# Fitting a nanobody to the strands of a chagasin-like domain

A site made of β-strands and proline-rich loops poses an awkward chemical problem. Its exposed backbone groups need hydrogen-bond partners at precise distances and angles, while the side chains between them mix nonpolar, polar and charged surfaces. A binder must accommodate both at once. The target here was the proteinase inhibitor I42 chagasin domain-containing protein from Chloroflexales, possibly just one domain of it, and the binder was a nanobody (VHH). All structures and binding effects were predicted by computer, and none was measured.

Target sequence: MVVTLPPASPEVTLAVGQVIRLIPPQDAAGWNISYSDDILTMLTAADQVDHPGDTGWQLRAIRPGQTDAMVTSRPEPCPTSQPCSPPVMQFTLSVIVRT

Starting nanobody: QVQLVESGGGLVQAGGSLRLSCAASGRTSSIQLMGWFRQAPGKEREIVGAIFWKTGITYYADSVRGRVTISRDYAQNTVYLQMNSLKPEDTAVYYCAASENRFIMNPQSEEEYDYWGQGTQVTVSS

The predicted pose of the binder on its target:
Amino acid sequence: MVVTLPPASPEVTLAVGQVIRLIPPQDAAGWNISYSDDILTMLTAADQVDHPGDTGWQLRAIRPGQTDAMVTSRPEPCPTSQPCSPPVMQFTLSVIVRT
Amino acid sequence: QVQLVESGGGLVQAGGSLRLSCAASGRTSSIQLMGWFRQAPGKEREIVGAIFWKTGITYYADSVRGRVTISRDYAQNTVYLQMNSLKPEDTAVYYCAASENRFIMNPQSEEEYDYWGQGTQVTVSS
Repeated sequence: MVVTLPPASPEVTLAVGQVIRLIPPQDAAGWNISYSDDILTMLTAADQVDHPGDTGWQLRAIRPGQTDAMVTSRPEPCPTSQPCSPPVMQFTLSVIVRT
Repeated sequence: QVQLVESGGGLVQAGGSLRLSCAASGRTSSIQLMGWFRQAPGKEREIVGAIFWKTGITYYADSVRGRVTISRDYAQNTVYLQMNSLKPEDTAVYYCAASENRFIMNPQSEEEYDYWGQGTQVTVSS
């Protein structure tokens, strides 16, 4: 399953063993992602998790239950002395895993 | 229903420091974002900064960047605004705001916030 953030719905339902790909907006480079590792496991390589690009994150559902997958952009310093407001975004997706 | 109460405003000399507090009460478990806004006399209300409640990631307006710090006490449902190197142009009513939105694209926008405090006056004398 492929989900582009922000999704049309705040909830998604997976079966155990199913993989979800979360694709963040491309106007920020750095990201935090958090979720319950009892429910989901990260398949994206550890050195790419903070900067997934247009590939996004791949997560596998490993246990029935519910977790929020919370995705937050990192603030970036302005590259010039002029004021700027880099995008800061957060998406909280409810992931439901069923047998 | 969430209630927000600001405190810590007052009179301070230019170059001074002040810490504002905002206590959240009620149904606080669904809060996703806390923000600080200000409104100077004759001006529109503007963002100062915000904190994503569960991660602690912060956003600051360019006009205050480097001079303010937003922090939280998660156990007491309280957010703080530490302001340093205060200038007369920082004189304003400061408002605490909270959002329950699960998709936050614009933390600087008033439309993102569901609950607002009554405000606390900060006056910076020259």

Numbering runs sequentially along each chain, without an antibody numbering scheme. The nanobody began with its CDR3 loop along the target strand around Gln90 to Thr92, and CDR2 over the neighbouring Met70 and Thr72. A script chose the edits, and each variant was built from and compared with the current lead, the best design up to that point.

## 1. R102H

Arg102, in the binder's CDR3, formed a salt bridge with target Asp68 and lay against Thr92, to which it was also hydrogen-bonded backbone to backbone. With histidine there, the nanobody was predicted to bind much more weakly. No reliable complex emerged. Histidine is shorter and mostly uncharged at neutral pH, so it probably could not replace the salt bridge.

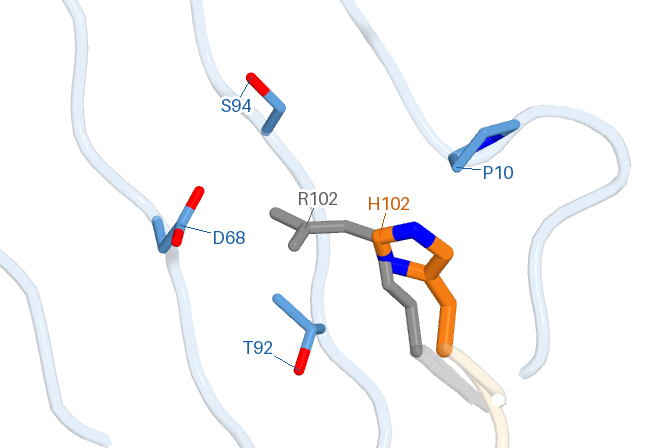
R102H near target Asp68 and Thr92, with the old side chain in gray, the new one in orange and target residues in blue. These views use one predicted model apiece and draw its polar contacts as dashes; the description keeps to bonds found in a majority of the models.

## 2. F52P

The binder's Phe52, in CDR2, rested on target Thr72, Val88 and Gln90. Proline gave much weaker predicted binding, and the variant could not be placed with confidence. Losing the broad aromatic ring was a likely cause, and proline may also have distorted the backbone.

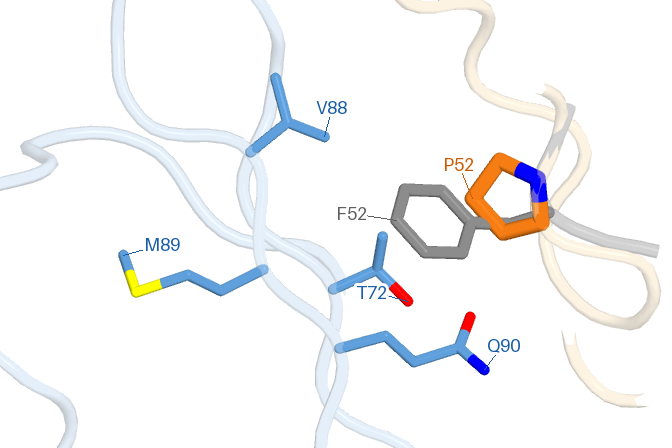
F52P laid onto the earlier design's pose, beside target Thr72, Val88 and Gln90.

## 3. F103V + S109R

In CDR3, Phe103 touched target Pro7, Ser9, Pro10 and Phe91, while Ser109 had no consistent contact. This variant was predicted to bind more tightly and became the current lead. Val103 met Pro6 and Phe91, and Arg109 still had no steady partner. Valine is compact and favors strand conformations, which may have suited this corner, but neither edit was tested alone, so the gain belonged to the pair.

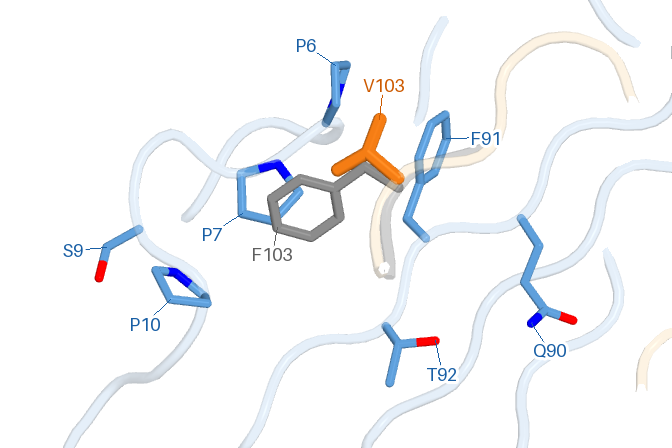
F103V among target Pro6, Pro7, Ser9, Pro10 and Phe91.

## 4. N106V

Asn106 of CDR3 sat against Pro87 in a target loop. Predicted binding was much weaker with valine, and the complex became uncertain. A nonpolar group might seem a natural neighbour for proline, but valine branches close to the backbone and has no polar tip, and either feature may have unsettled CDR3.

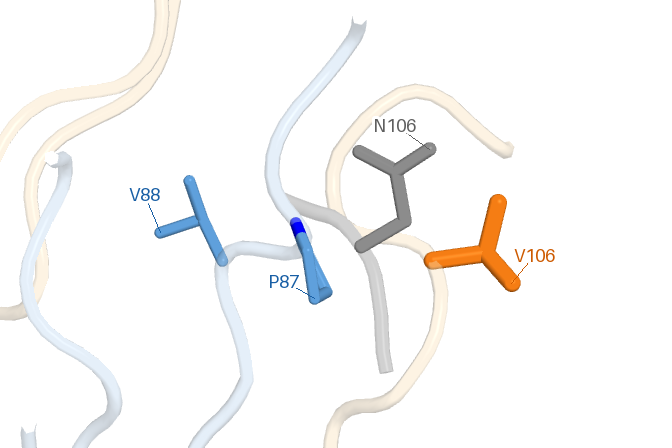
N106V beside target Pro87 and Val88.

## 5. F52L + N106Y

These edits replaced the binder's Phe52, which covered target Thr72, Val88 and Gln90, and Asn106, which touched Pro87. Together they were predicted to make the nanobody bind much more weakly. No dependable structure was obtained. Leucine may have covered too little surface, or tyrosine may have been too bulky, and this variant could not separate the two.

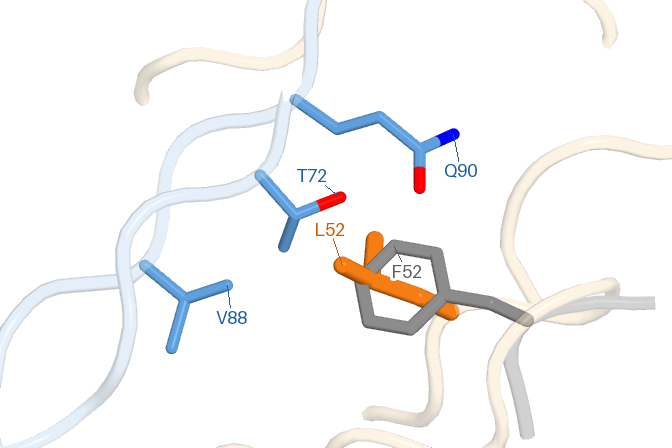
F52L near target Thr72, Val88 and Gln90.

## 6. Q32H

Gln32, in the binder's CDR1, hydrogen-bonded to target Thr92. Histidine left predicted binding about the same, and the current lead stayed. The new ring leaned on Thr92 without that bond, while binder Arg102 gained a hydrogen bond to Ser94. These changes may have offset each other, and the glutamine's bond appeared replaceable.

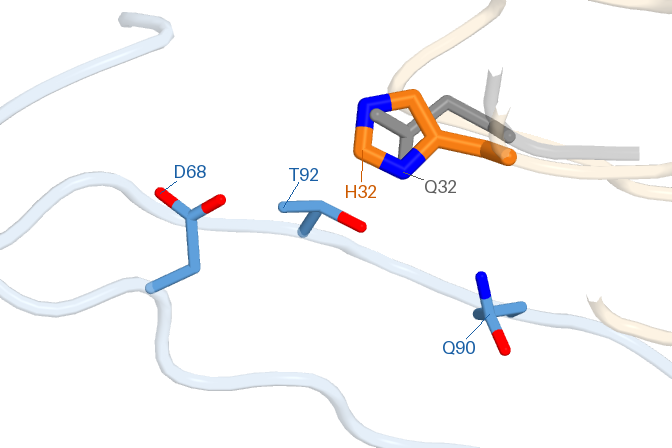
Q32H near target Asp68, Gln90 and Thr92.

## 7. T55N + I104R

Thr55 in CDR2 only brushed target Ser34, Met70 and Gln90, while Ile104 in CDR3 shared a backbone hydrogen bond with Gln90. The variant was predicted to bind far more weakly, and its position on the target was unresolved. A long, charged arginine could have disturbed the pairing of the backbones, although T55N may have contributed too.

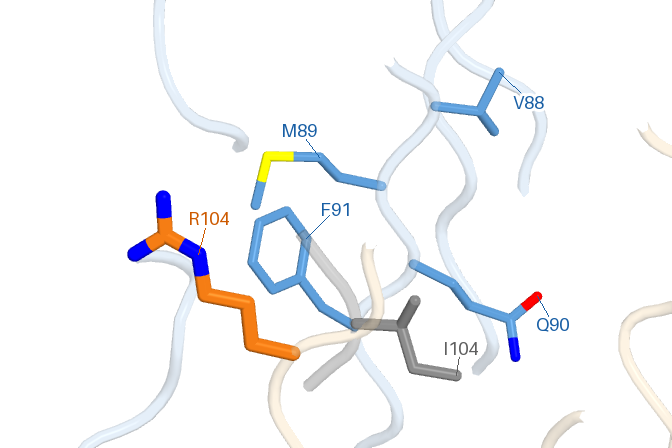
I104R beside the target stretch from Val88 to Phe91.

## 8. K54E

The binder's Lys54, in CDR2, lay across target Met70. Reversing its charge produced a nanobody predicted to bind more weakly. Glu54 still touched Met70, so the contacts alone did not account for the loss. Repulsion from the nearby target Asp68 was a plausible explanation.

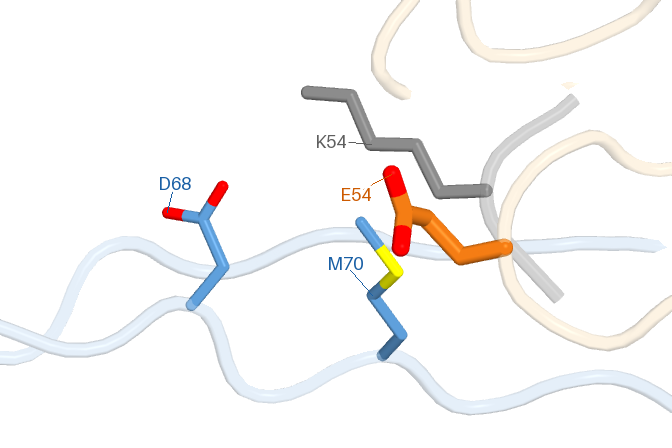
K54E near target Asp68 and Met70.

## 9. I57S + V103A

Ile57 of CDR2 contacted target Asn32 and Thr72, and Val103 of CDR3 contacted Pro6 and Phe91. Shrinking both gave far weaker predicted binding, with no trustworthy model of the complex. Each edit removed a branched nonpolar group and probably left surface uncovered, but their separate costs remained unknown.

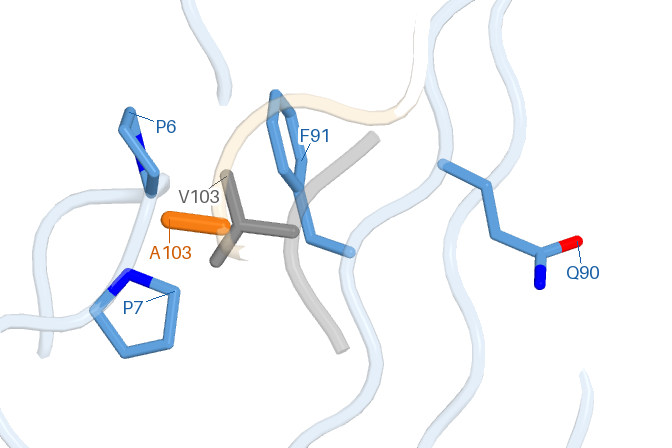
V103A laid onto the earlier design's pose, near target Pro6 and Phe91.

## 10. F52I

Isoleucine took the place of the binder's Phe52 over target Thr72, Val88 and Gln90. The variant was predicted to bind much more weakly and found no well-defined position. Since isoleucine is also strongly hydrophobic, the patch seemed to require the reach or flat shape of the ring as well.

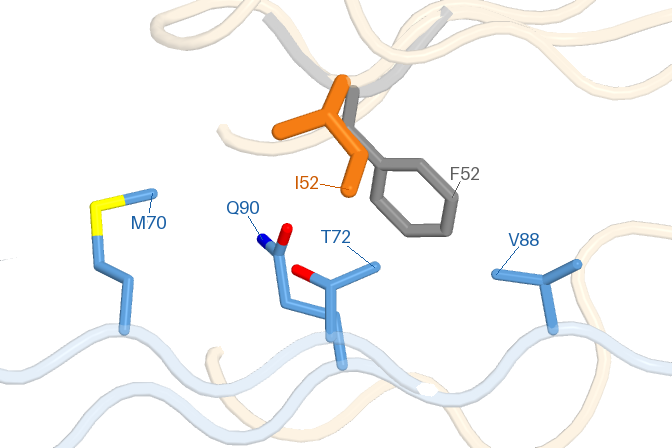
F52I laid onto the earlier design's pose, near target Met70, Thr72, Val88 and Gln90.

## 11. K54V + R102Q

Binder Lys54 touched target Met70, while Arg102 held the salt bridge to Asp68 along with its backbone bond and contact with Thr92. Predicted binding fell sharply when both were replaced. Val54 still met Met70 and Gln102 kept its links to Thr92, but the salt bridge was gone. Elsewhere, binder Tyr59 left Val88, while framework Asp62 and Arg65 gained hydrogen bonds to target Ser85 and the Cys84 backbone, respectively. Removing positive charge near Asp68 was the likely cost, in keeping with R102H and K54E.

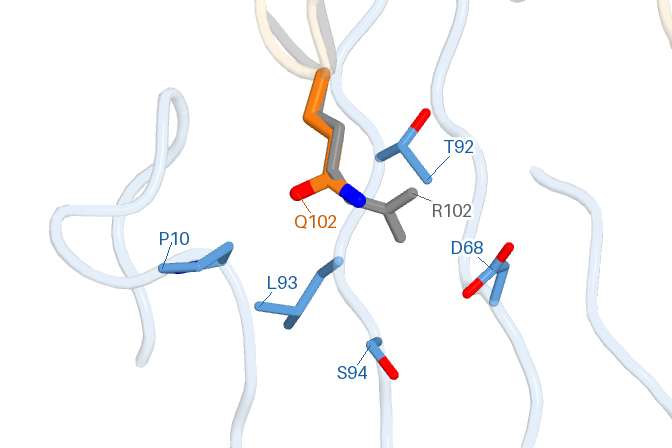
R102Q near target Asp68, Thr92 and Ser94.

## 12. P107V

Pro107 in CDR3 rested against target Val88. With valine, the nanobody was predicted to bind much more tightly, and this became the current lead. Val107 kept the contact and added a backbone-to-backbone hydrogen bond with Val88, although binder Met105 lost touch with Met89. Proline has no backbone NH to donate, whereas valine has one and readily adopts an extended shape. The edit probably lengthened the pairing between CDR3 and the target.

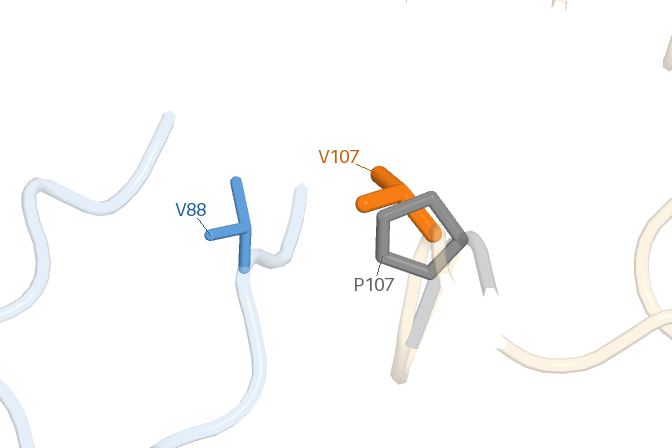
P107V beside target Val88.

## 13. L33A

Leu33, in the binder's CDR1, had no lasting contact with the target. The alanine variant was predicted to bind more tightly and took over as the current lead. Ala33 had no steady contact either, so the interface offered no direct explanation. A smaller side chain may have let the neighbouring loops settle differently.

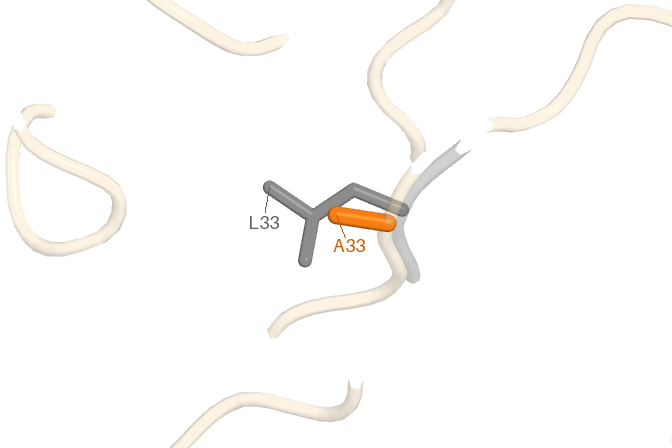
L33A, with no target residue close enough to be drawn.

## 14. I104S

The binder's Ile104 engaged the target through its backbone hydrogen bond to Gln90. Serine made predicted binding much weaker. Ser104 touched Phe91 but lost that bond, and Arg102 lost both Asp68 and Thr92. New contacts from binder Val103 to Pro7 and Pro10, and a hydrogen bond from Tyr59 to Ser85, did not compensate. CDR3 appeared to have slipped, suggesting that isoleucine's side chain had held the backbone in position.

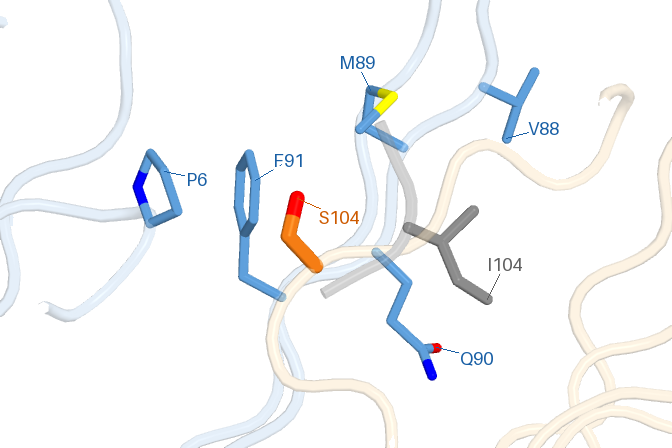
I104S near target Pro6, Gln90 and Phe91.

## 15. N106D

Aspartate replaced the binder's Asn106 next to target Pro87. Predicted binding was essentially unchanged, so the edit was not carried forward. Asp106 kept the Pro87 contact and gained a hydrogen bond to the Val88 backbone, without a net benefit. Aspartate closely matches asparagine in size and shape, which may explain why it was tolerated where valine was not.

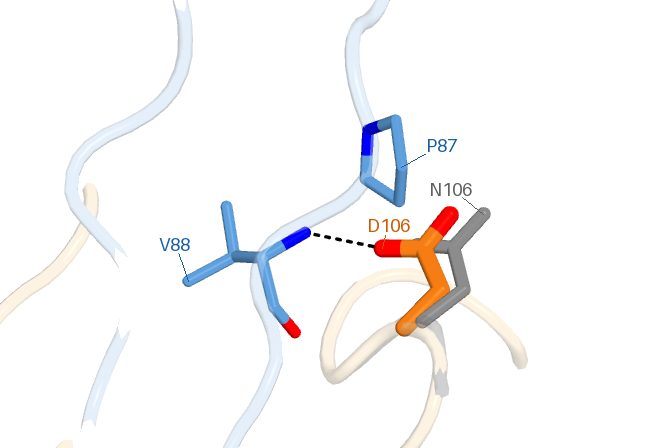
N106D beside target Pro87 and Val88.

## 16. F52V + M105V

Binder Phe52 spanned target Thr72, Val88 and Gln90, and Met105 in CDR3 touched Phe91. This variant was predicted to bind far more weakly. Val52 retained only Gln90, and Val105 merely grazed Pro87, Val88 and Met89. Binder Thr55 also lost Met70, while Gln32 gained a backbone hydrogen bond to Gln90. Both valines seemed too short for the original contacts, though their shares of the loss could not be separated.

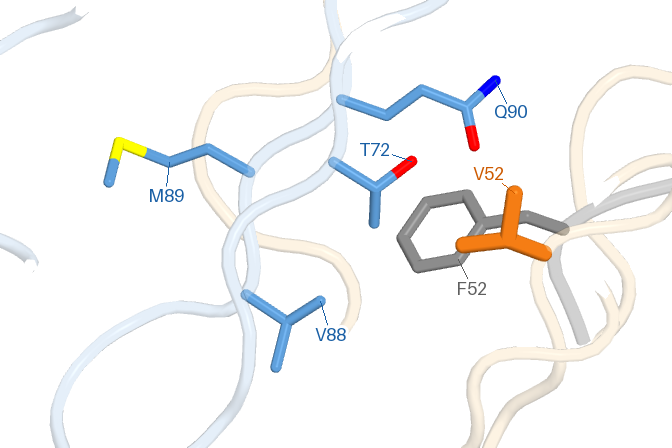
F52V near target Thr72, Val88 and Gln90.

## 17. I104N

Asparagine was substituted for the binder's Ile104, the backbone partner of target Gln90. The result was much weaker predicted binding. Asn104 lay against Pro6 and Phe91 without the backbone bond, and Arg102 came away from Asp68 and Thr92. Binder Gln32 bonded to Gln90, and Val103 reached Pro7 and Pro10. The resemblance to I104S supported the idea that a branched, nonpolar residue kept CDR3 aligned.

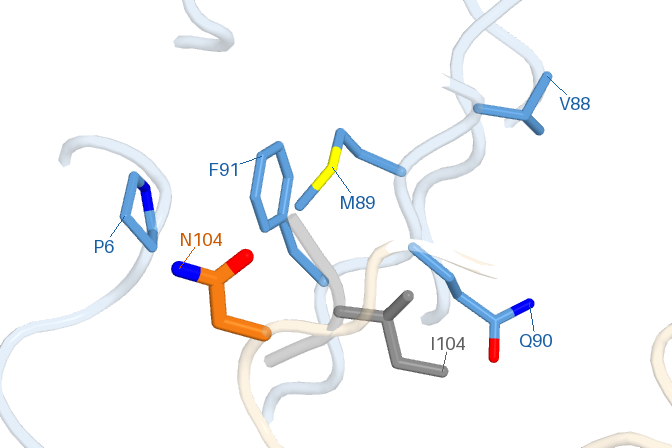
I104N near target Pro6, Gln90 and Phe91.

## 18. Y59M

Tyr59, in the binder's CDR2, leaned on target Val88. The methionine variant was predicted to bind about as tightly as the current lead, which was retained. Met59 preserved the Val88 contact, and framework Asp62 picked up Pro83. A sizeable nonpolar surface seemed sufficient here, with or without an aromatic ring.

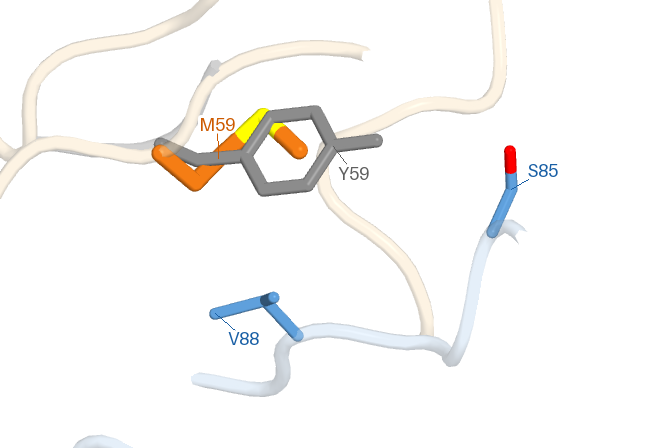
Y59M near target Ser85 and Val88.

## 19. F52L

Leucine was now the only edit, replacing the binder's Phe52 against target Thr72, Val88 and Gln90. The nanobody was predicted to bind more weakly. Leu52 kept Thr72 and Gln90 but missed Val88, suggesting that it could not span the whole patch. The loss was milder than with F52L + N106Y, although the current lead had changed in between, so the difference could not be assigned to tyrosine.

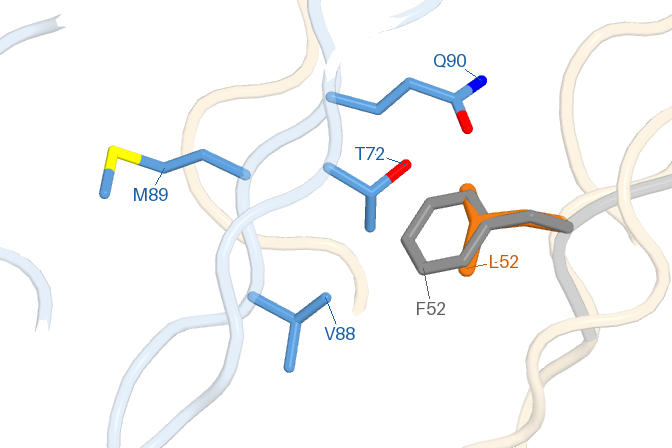
F52L near target Thr72, Val88 and Gln90.

## The final design

The best design was variant 13, carrying L33A + F103V + P107V + S109R. It was predicted to bind much more tightly than the starting nanobody, with a confidently modelled interface.

Final nanobody: QVQLVESGGGLVQAGGSLRLSCAASGRTSSIQAMGWFRQAPGKEREIVGAIFWKTGITYYADSVRGRVTISRDYAQNTVYLQMNSLKPEDTAVYYCAASENRVIMNVQREEEYDYWGQGTQVTVSS

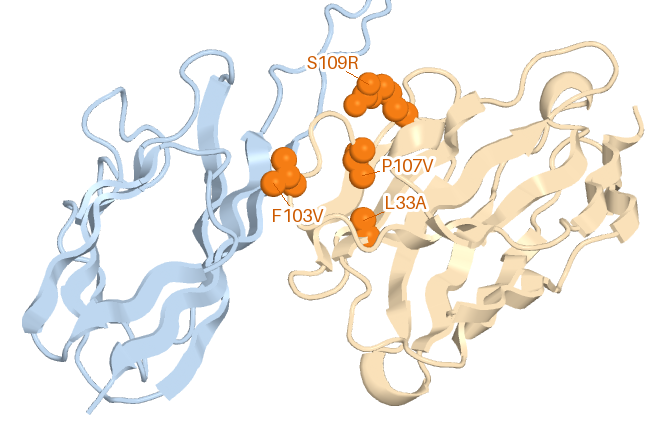
The whole final complex, with the target in pale blue, the binder in pale orange and the side chains that differ from the start as orange spheres.

## What this target wants from a binder

Above all, the predictions favored a CDR3 that paired with the target's backbone, joining binder Arg102 to Thr92, Ile104 to Gln90 and Val107 to Val88. Side chains appeared to matter even for these backbone bonds. Position 107 did better with valine than proline, and position 104 did best with isoleucine, since polar replacements disrupted the modelled pairing.

Positive charge was favored near target Asp68, which formed salt bridges with both Arg102 and Lys54 in the final model. Every variant that removed either charge was predicted to bind more weakly. Over target Thr72, Val88 and Gln90, the predictions preferred phenylalanine at binder position 52 to every smaller residue tried.

Binder position 106 suited a small polar residue, asparagine or aspartate, while position 59 accepted methionine and position 32 histidine. Val103, Ile57 and Met105 supplied nonpolar contacts, but were only changed alongside other residues, leaving their individual importance uncertain. The predicted gain from Ala33 showed that residues without steady target contacts also deserved attention. Overall, the predictions argued against negative charge near Asp68, a smaller residue at position 52, and any edit that pulled CDR3 out of register with the target strand.